Side-chain changes in a minibinder against an acyl-CoA thioesterase

The starting design is a 75-residue minibinder modelled against an acyl-CoA thioesterase from a Marinimicrobia bacterium. All structures and effects reported here come from computation, not measurement.

Target: MNFLIFMAMKSTIEKKVRGYHIDYYGHVNNTRFLEFLEDARWDFKEKFLNITDLHKANIGFITVNINVNFLSPATLGETLEISTSIKEIGNTSIKLEQDIHSKSGKHILEAVITQVLFDFSRGKPVPIKKYLNVKNSGEKR

Starting design: MEIEREEDEDRRYLRIRYDDGTYIELYAIFLPGGHYNININFKNPDGSPFPPIEDREKHEEEFRKAFELLDDFLR

Folding the sequences together gives this model.
């Protein structure tokens, strides 16, 4: 397992704030931010990791902790950039670091998400080092 | 399913305990400058992490539902 490659991977997605994201205070509600973060984690895994192969083997990530610092509100019409990278690799878990900035540069939130790699056929966590691999995005087939 | 709530001037706490004794536990801490922290955990009955999960989609849905309850509580 090459930790340096994992720790260097970073992805970004964009979300435009629409009226249906806004609560009656004029701000994006907290639940919508979790949805944006989840979309970004799927994008990260699809870009860099062997997630399709894992799913075929009935192995996947499950969320066991979400830790978010809400720093500034987001309002209608803002374009948000959600970034995702790996903060830490444990035995059966990873910590993903996520941030949301507006395109104006405002830091909306920062988050650390802990996920466990889980074998649903056996009902058990499994070792990251044995099952998780970098997708060959830079290699020619 | 049992729901417990706790509140004081700078924090909110929510615990959702399921019939098998596992629970989702949520903290919100209000910080200077209008900032706040939210922390959500899924735990075994004894407080240890990584409860067994049979259905990933159902689990993720429960996590989102728990956050919605906390979000309403924060308002």
């Amino acid at each position: 397992m090459n930790f340096l490659i994992f720790m260097a991977m970073k992805s970004t997605i964009e979300k435009k704030v629409r009226g249906y994201h806004i609560d009656y205070y004029g701000h994006v509600n907290n639940t919508r931010f979790l949805e944006f973060l989840e979309d970004a984690r799927w994008d990260f895994k699809e870009k860099f990791l062997n997630i399709t192969d894992l799913h075929k083997a009935n192995i996947g990530f499950i969320t066991v902790n979400i830790n978010v610092n809400f720093l500034s509100p987001a309002t209608l019409g803002e374009t948000l950039e959600i970034s995702t990278s790996i903060k830490e690799i444990g035995n059966t878990s990873i910590k993903l670091e996520q941030d949301i900035h507006s395109k104006s540069g405002k830091h909306i939130l920062e988050a650390v998400i802990t996920q466990v790699l889980f074998d649903f056929s056996r009902g058990k966590p499994v070792p990251i080092k044995k099952y998780l691999n970098v997708k060959n995005s830079g290699e020619k087939r | 399913m049992e729901i417990e709530r706790e509140e004081d001037e700078d924090r909110r706490y929510l615990r959702i305990r399921y019939d098998d004794g596992t629970y989702i536990e949520l903290y919100a801490i209000f910080l200077p400058g209008g900032h706040y922290n939210i922390n959500i955990n899924f735990k075994n009955p004894d407080g240890s992490p990584f409860p067994p999960i049979e259905d990933r989609e159902k689990h993720e849905e429960e996590f989102r539902k728990a956050f919605e309850l906390l979000d309403d509580f924060l308002r």

The binder's fourth strand, from His35 to Phe42, pairs backbone to backbone with the target strand running from Val64 to Phe70. The following loop covers target Ile62, Val64 and Val116, and the binder's helix lies across the target strand and a target helix bearing Asn30, Thr31, Leu34 and Glu38. Each trial alters the incumbent, the best design so far. Residues are the binder's unless assigned to the target.

1. Asn39Asp, Ile53Phe, Arg56Ser and His59Arg replace residues touching target Asn65 and Asn67, Ile62, a patch including Trp42, and Thr63, respectively. Following these changes, predicted binding is essentially unaltered. Phe53 and Ser56 only graze the target, but Asp39 hydrogen-bonds to both target asparagines and Arg59 rests on target Ile62 and Thr63, perhaps compensating.

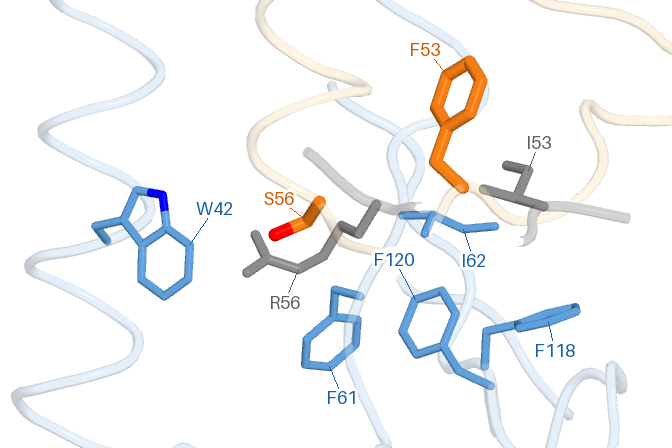
Arg56Ser and Ile53Phe near target Trp42, Ile62 and Phe120, with old side chains gray, new ones orange and target residues blue. Each close-up shows one of several predicted models, with close polar atoms joined by dashes; the description keeps to bonds found in a majority of the models.

2. His35Phe, Ile40Leu, His59Thr and Asp71Leu alter contacts with target Leu71, Ile66, Thr63 and Asn30, respectively. Set against the incumbent, the variant's modelled binding is inferior. Leu40 preserves its predecessor's contacts, while the other positions lose their hydrogen bonds, a plausible collective cause.

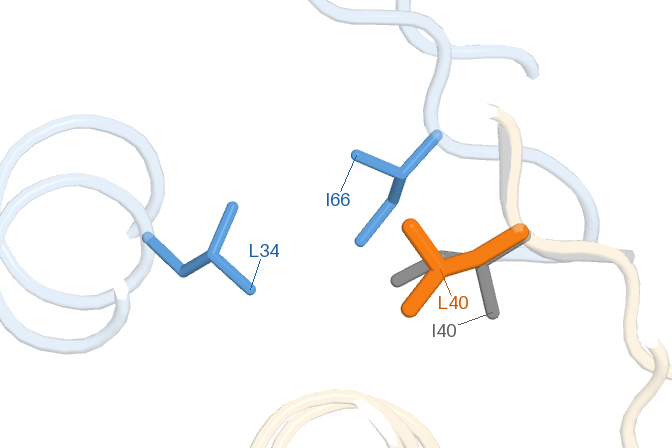
Ile40Leu beside target Leu34 and Ile66.

3. Glu60Ser removes a carboxylate that hydrogen-bonds to target Thr63 but lies near the like-charged target Glu38. With serine in place, the target is predicted to be engaged about as well as before. Ser60 makes no lasting contact, and Arg64 loses its salt bridge to target Glu38; relief of repulsion may balance these losses.

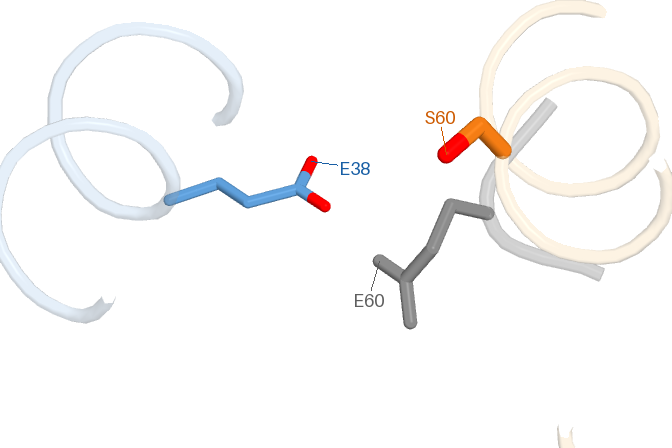
Glu60Ser near target Glu38, with the old binder superposed on the new pose.

4. Ile38Leu, Pro51Trp, Phe63Leu and Phe67Thr are combined. Ile38 and Phe67 touch target Phe70, Pro51 skims target Phe118, and Phe63 covers target Thr63, Val64 and Ile66. Computationally, this binder binds comparably to the incumbent. Leu63 disengages and Thr67 loses target Phe70, but Trp51 spreads over target Ile62, Val116, Phe118 and Pro125, possibly replacing the lost nonpolar contact.

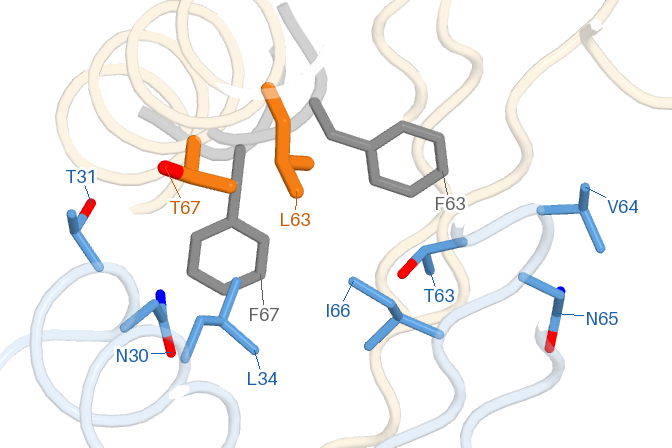
Phe67Thr and Phe63Leu facing target Thr31, Leu34, Thr63 and Ile66.

5. His35Arg, Tyr36Met, Arg56Glu and Phe63Leu affect residues lying against target Leu71, Phe70, Trp42 and Val64, respectively. The expected effect is that binding gets neither stronger nor weaker. Met36 still meets target Phe70, and Glu56 gains a salt bridge to target Lys45 and a hydrogen bond to target His55, which may offset bonds lost at positions 35 and 36.

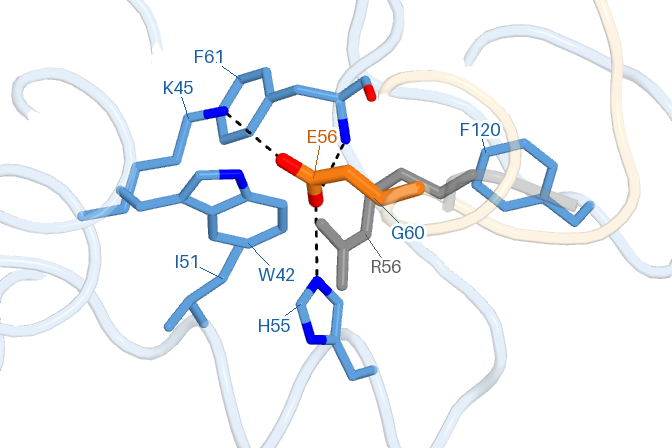
Arg56Glu near target Trp42, Lys45 and His55, with the old binder superposed on the new pose.

6. Tyr36Leu removes a ring that contacts target Phe70 and hydrogen-bonds to target Asn30. Following the change, computed binding stays about level. Leu36 retains the Phe70 contact and backbone pairing, suggesting that the hydroxyl's bond is dispensable.

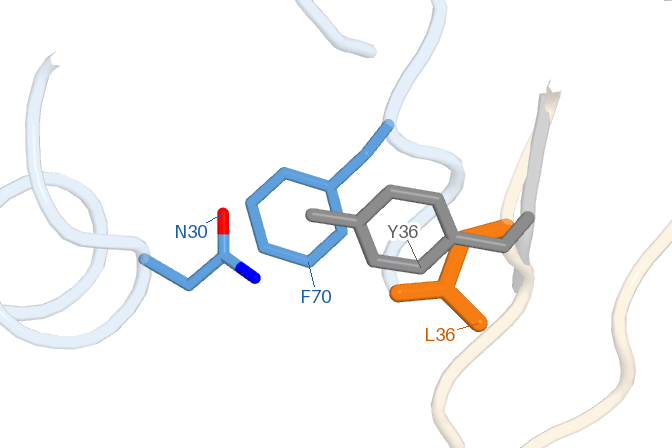
Tyr36Leu beside target Asn30 and Phe70.

7. Glu60Tyr exchanges the acid bonded to target Thr63 for an aromatic residue. In modelled binding, variant and incumbent are nearly indistinguishable. Tyr60 merely brushes target Phe61; as with serine, losing the bonds and the repulsion together may amount to little.

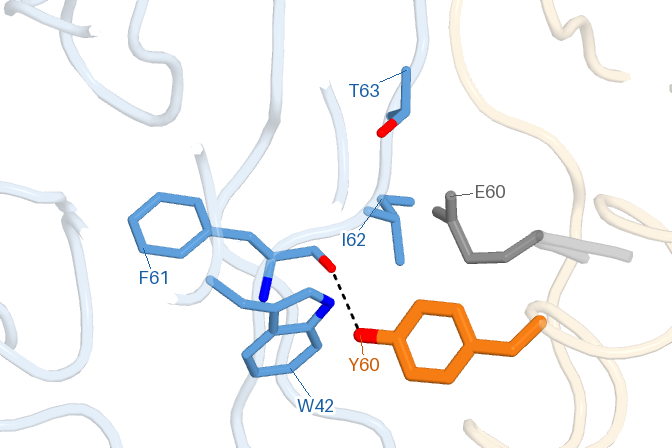
Glu60Tyr near target Phe61, Ile62 and Thr63.

8. Phe67Val shrinks a side chain resting on target Asn30, Thr31, Leu34 and Phe70. With valine there, predicted engagement matches the incumbent's. Val67 loses target Phe70 but still reaches the target helix, so a ring appears unnecessary.

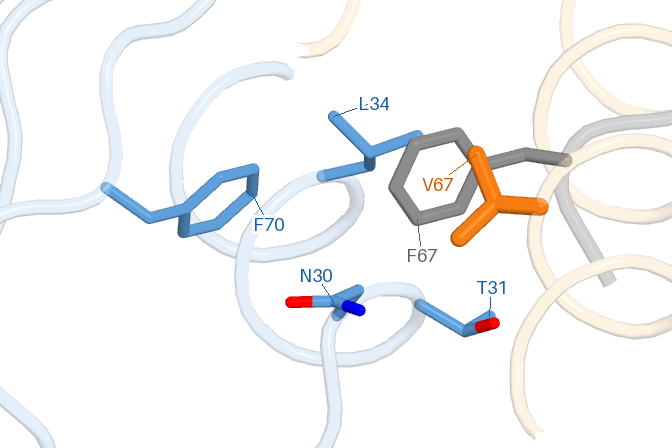
Phe67Val against target Asn30, Thr31, Leu34 and Phe70.

9. Tyr36Leu, Arg56Pro, Phe63Leu and Phe67Met replace the aromatics facing target Phe70 and Ile66, and the arginine on target Trp42, Ile62 and Phe120. Computationally, this binder compares favorably and becomes the incumbent. Leu36 touches target Phe70, Pro56 target Phe120, Leu63 target Ile66, and Met67 the target helix. Fewer contacts hardly explain a gain; proline may stiffen the start of the binder's helix, or slimmer side chains may seat better, but no single change can be credited.

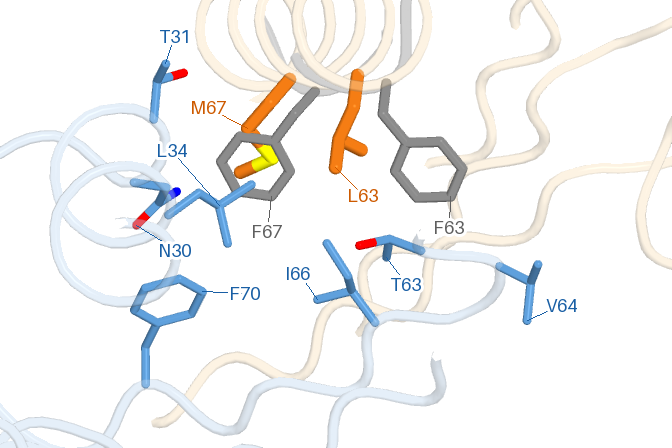
Phe67Met and Phe63Leu facing target Thr31, Leu34 and Ile66.

10. His35Arg, Phe50Leu, Ile53Met and Asp71Glu are tried together. His35 touches target Leu71, Phe50 and Ile53 cover target Val64, Val116 and Ile62, and Asp71 now hydrogen-bonds to target Asn30 and Thr31. The predicted effect is weaker binding. Leu50 and Met53 make only glancing contact, and the longer Glu71 loses target Thr31; either deficit could contribute.

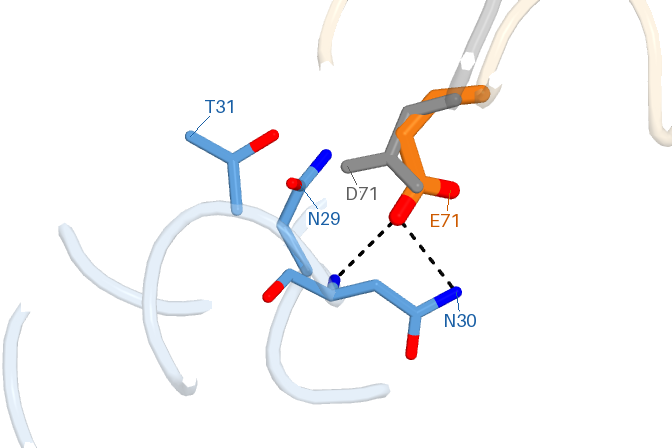
Asp71Glu beside target Asn29, Asn30 and Thr31.

11. Phe42Lys, Phe50Trp, Leu63Ala and Arg64Gln alter the nonpolar residues over target Val64 and Ile66, and the arginine paired with target Glu38. Following these changes, modelled binding is greatly reduced. Lys42 loses its backbone pairing, Trp50 scarcely reaches target Val64, Ala63 disengages, and Gln64 offers a hydrogen bond instead of a salt bridge. Disrupting the strand's end and its nonpolar cover together is a likely cause.

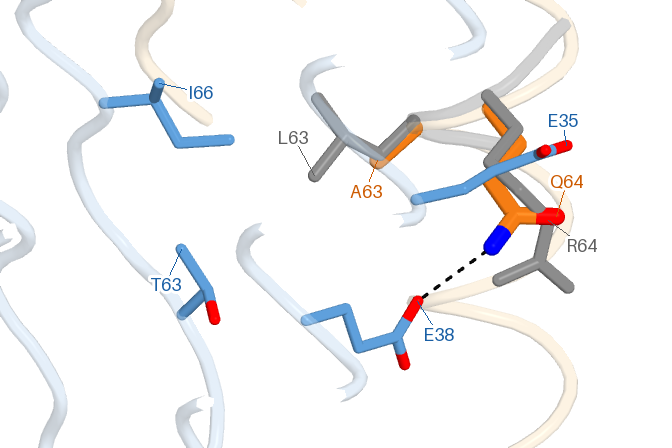
Arg64Gln and Leu63Ala near target Glu35, Glu38 and Ile66.

12. Lys65Val changes a helix residue with no persistent target contact. Set against the incumbent, its computed binding is much the same. Val65 also stays clear, which probably explains the tolerance, although the Arg64 salt bridge lapses.

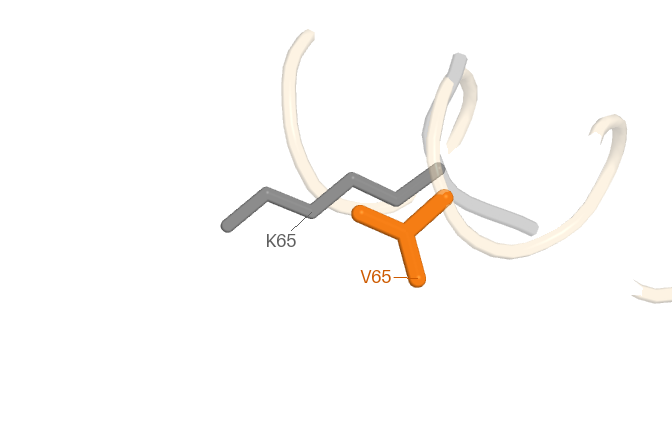
Lys65Val, with no target residue close enough to draw.

13. Asn37Tyr replaces an amide that hydrogen-bonds to target Asn67, Asn69 and the Val68 backbone. With tyrosine in place, the target is predicted to be engaged less well. Tyr37 reaches only target Asn67, suggesting that a compact donor and acceptor suits this polar strand face better.

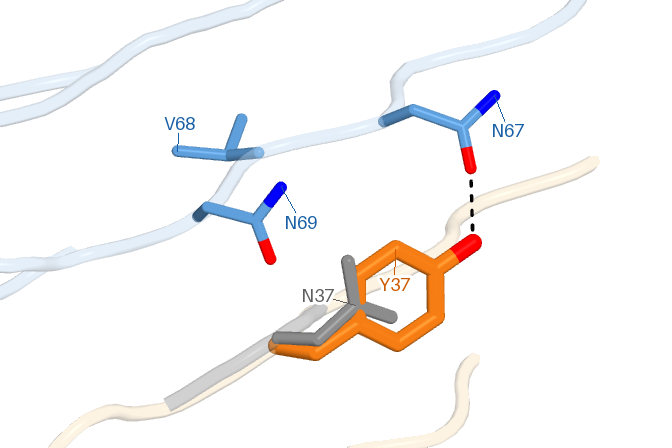
Asn37Tyr opposite target Asn67, Val68 and Asn69.

14. Phe42Tyr adds a hydroxyl to a ring now lying on target Thr63 and Val64. Computationally, the variant binds on a par with the incumbent. The ring contacts fade, but Tyr42, unlike Lys42, keeps the backbone pairing with target Val64, which may matter more.

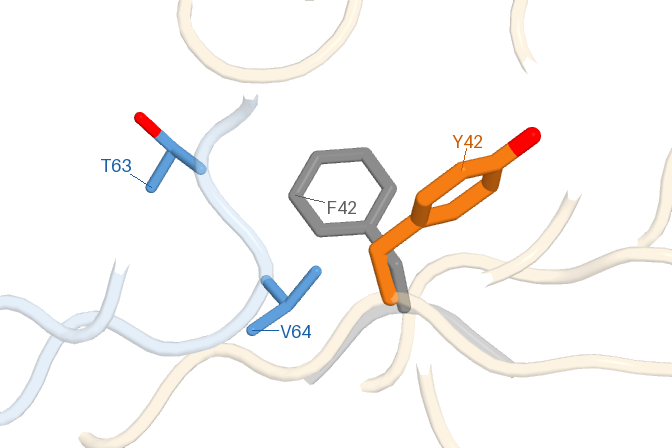
Phe42Tyr beside target Thr63 and Val64.

15. Ile53Val trims a loop residue that rests on target Ile62. The expected effect is stronger binding, and this variant becomes the incumbent. Val53 keeps that contact and adds target Phe120. A short, branched side chain apparently nestles against both, whereas the larger phenylalanine and methionine only skimmed the latter.

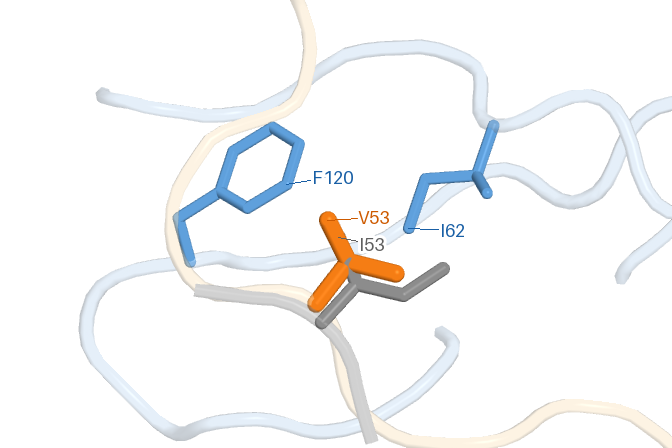
Ile53Val against target Ile62 and Phe120.

16. Leu36Gln puts an amide in place of the leucine on target Phe70. Following the change, predicted binding falls sharply. Gln36 keeps the backbone pairing and hydrogen-bonds to target Asn30, but abandons target Phe70. Tyrosine, methionine and leucine all covered that ring, so nonpolar contact seems to be the requirement.

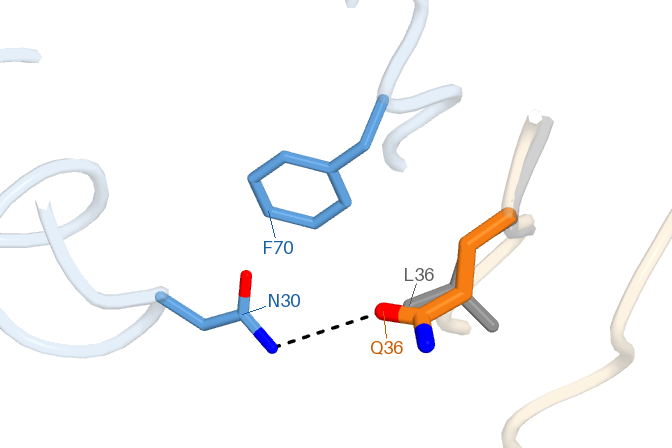
Leu36Gln beside target Asn30 and Phe70.

17. Pro52Ser replaces a loop proline now lying on target Phe118. Compared with the incumbent, the variant's modelled binding is inferior. Ser52 holds no stable contact, so the cost probably reflects lost packing on the aromatic ring, a more flexible loop, or both.

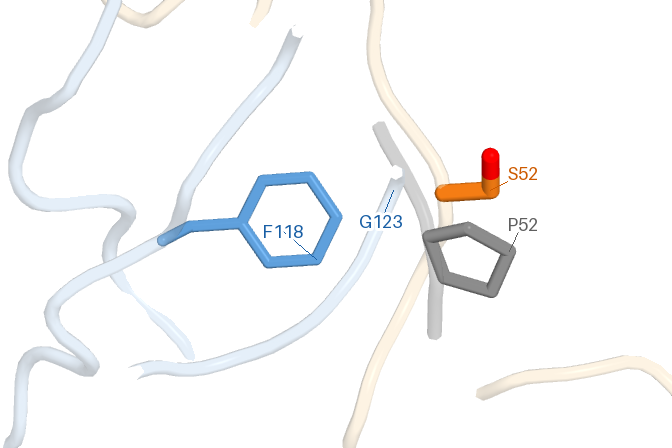
Pro52Ser near target Phe118 and Gly123.

The best design is that of trial 15, carrying Tyr36Leu, Ile53Val, Arg56Pro, Phe63Leu and Phe67Met. It is predicted to bind far better than the start, with a confidently modelled interface.

Final design: MEIEREEDEDRRYLRIRYDDGTYIELYAIFLPGGHLNININFKNPDGSPFPPVEDPEKHEEELRKAMELLDDFLR

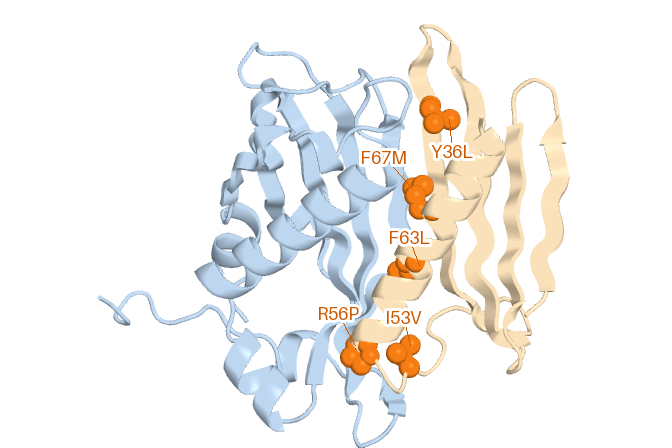
The final complex, with the target pale blue, the binder pale orange and side chains that differ from the start as orange spheres.

The predictions favor a binder strand paired along target Val64 to Phe70, with a hydrophobic side chain at position 36 over target Phe70, asparagine at 37 among the target's amides, and an aromatic at 42. In the loop, they favor proline at 52 on target Phe118 and valine at 53 against target Ile62 and Phe120. Support for Pro56, Leu63 and Met67, and for retaining Phe50 and the hydrogen-bonding Asp71, comes from grouped changes and is less certain. Positions 60 and 65 appear permissive. The changes to avoid are glutamine at 36, a bulky ring at 37, serine at 52, and combinations that strip hydrogen bonds or uncover the nonpolar surface around target Val64.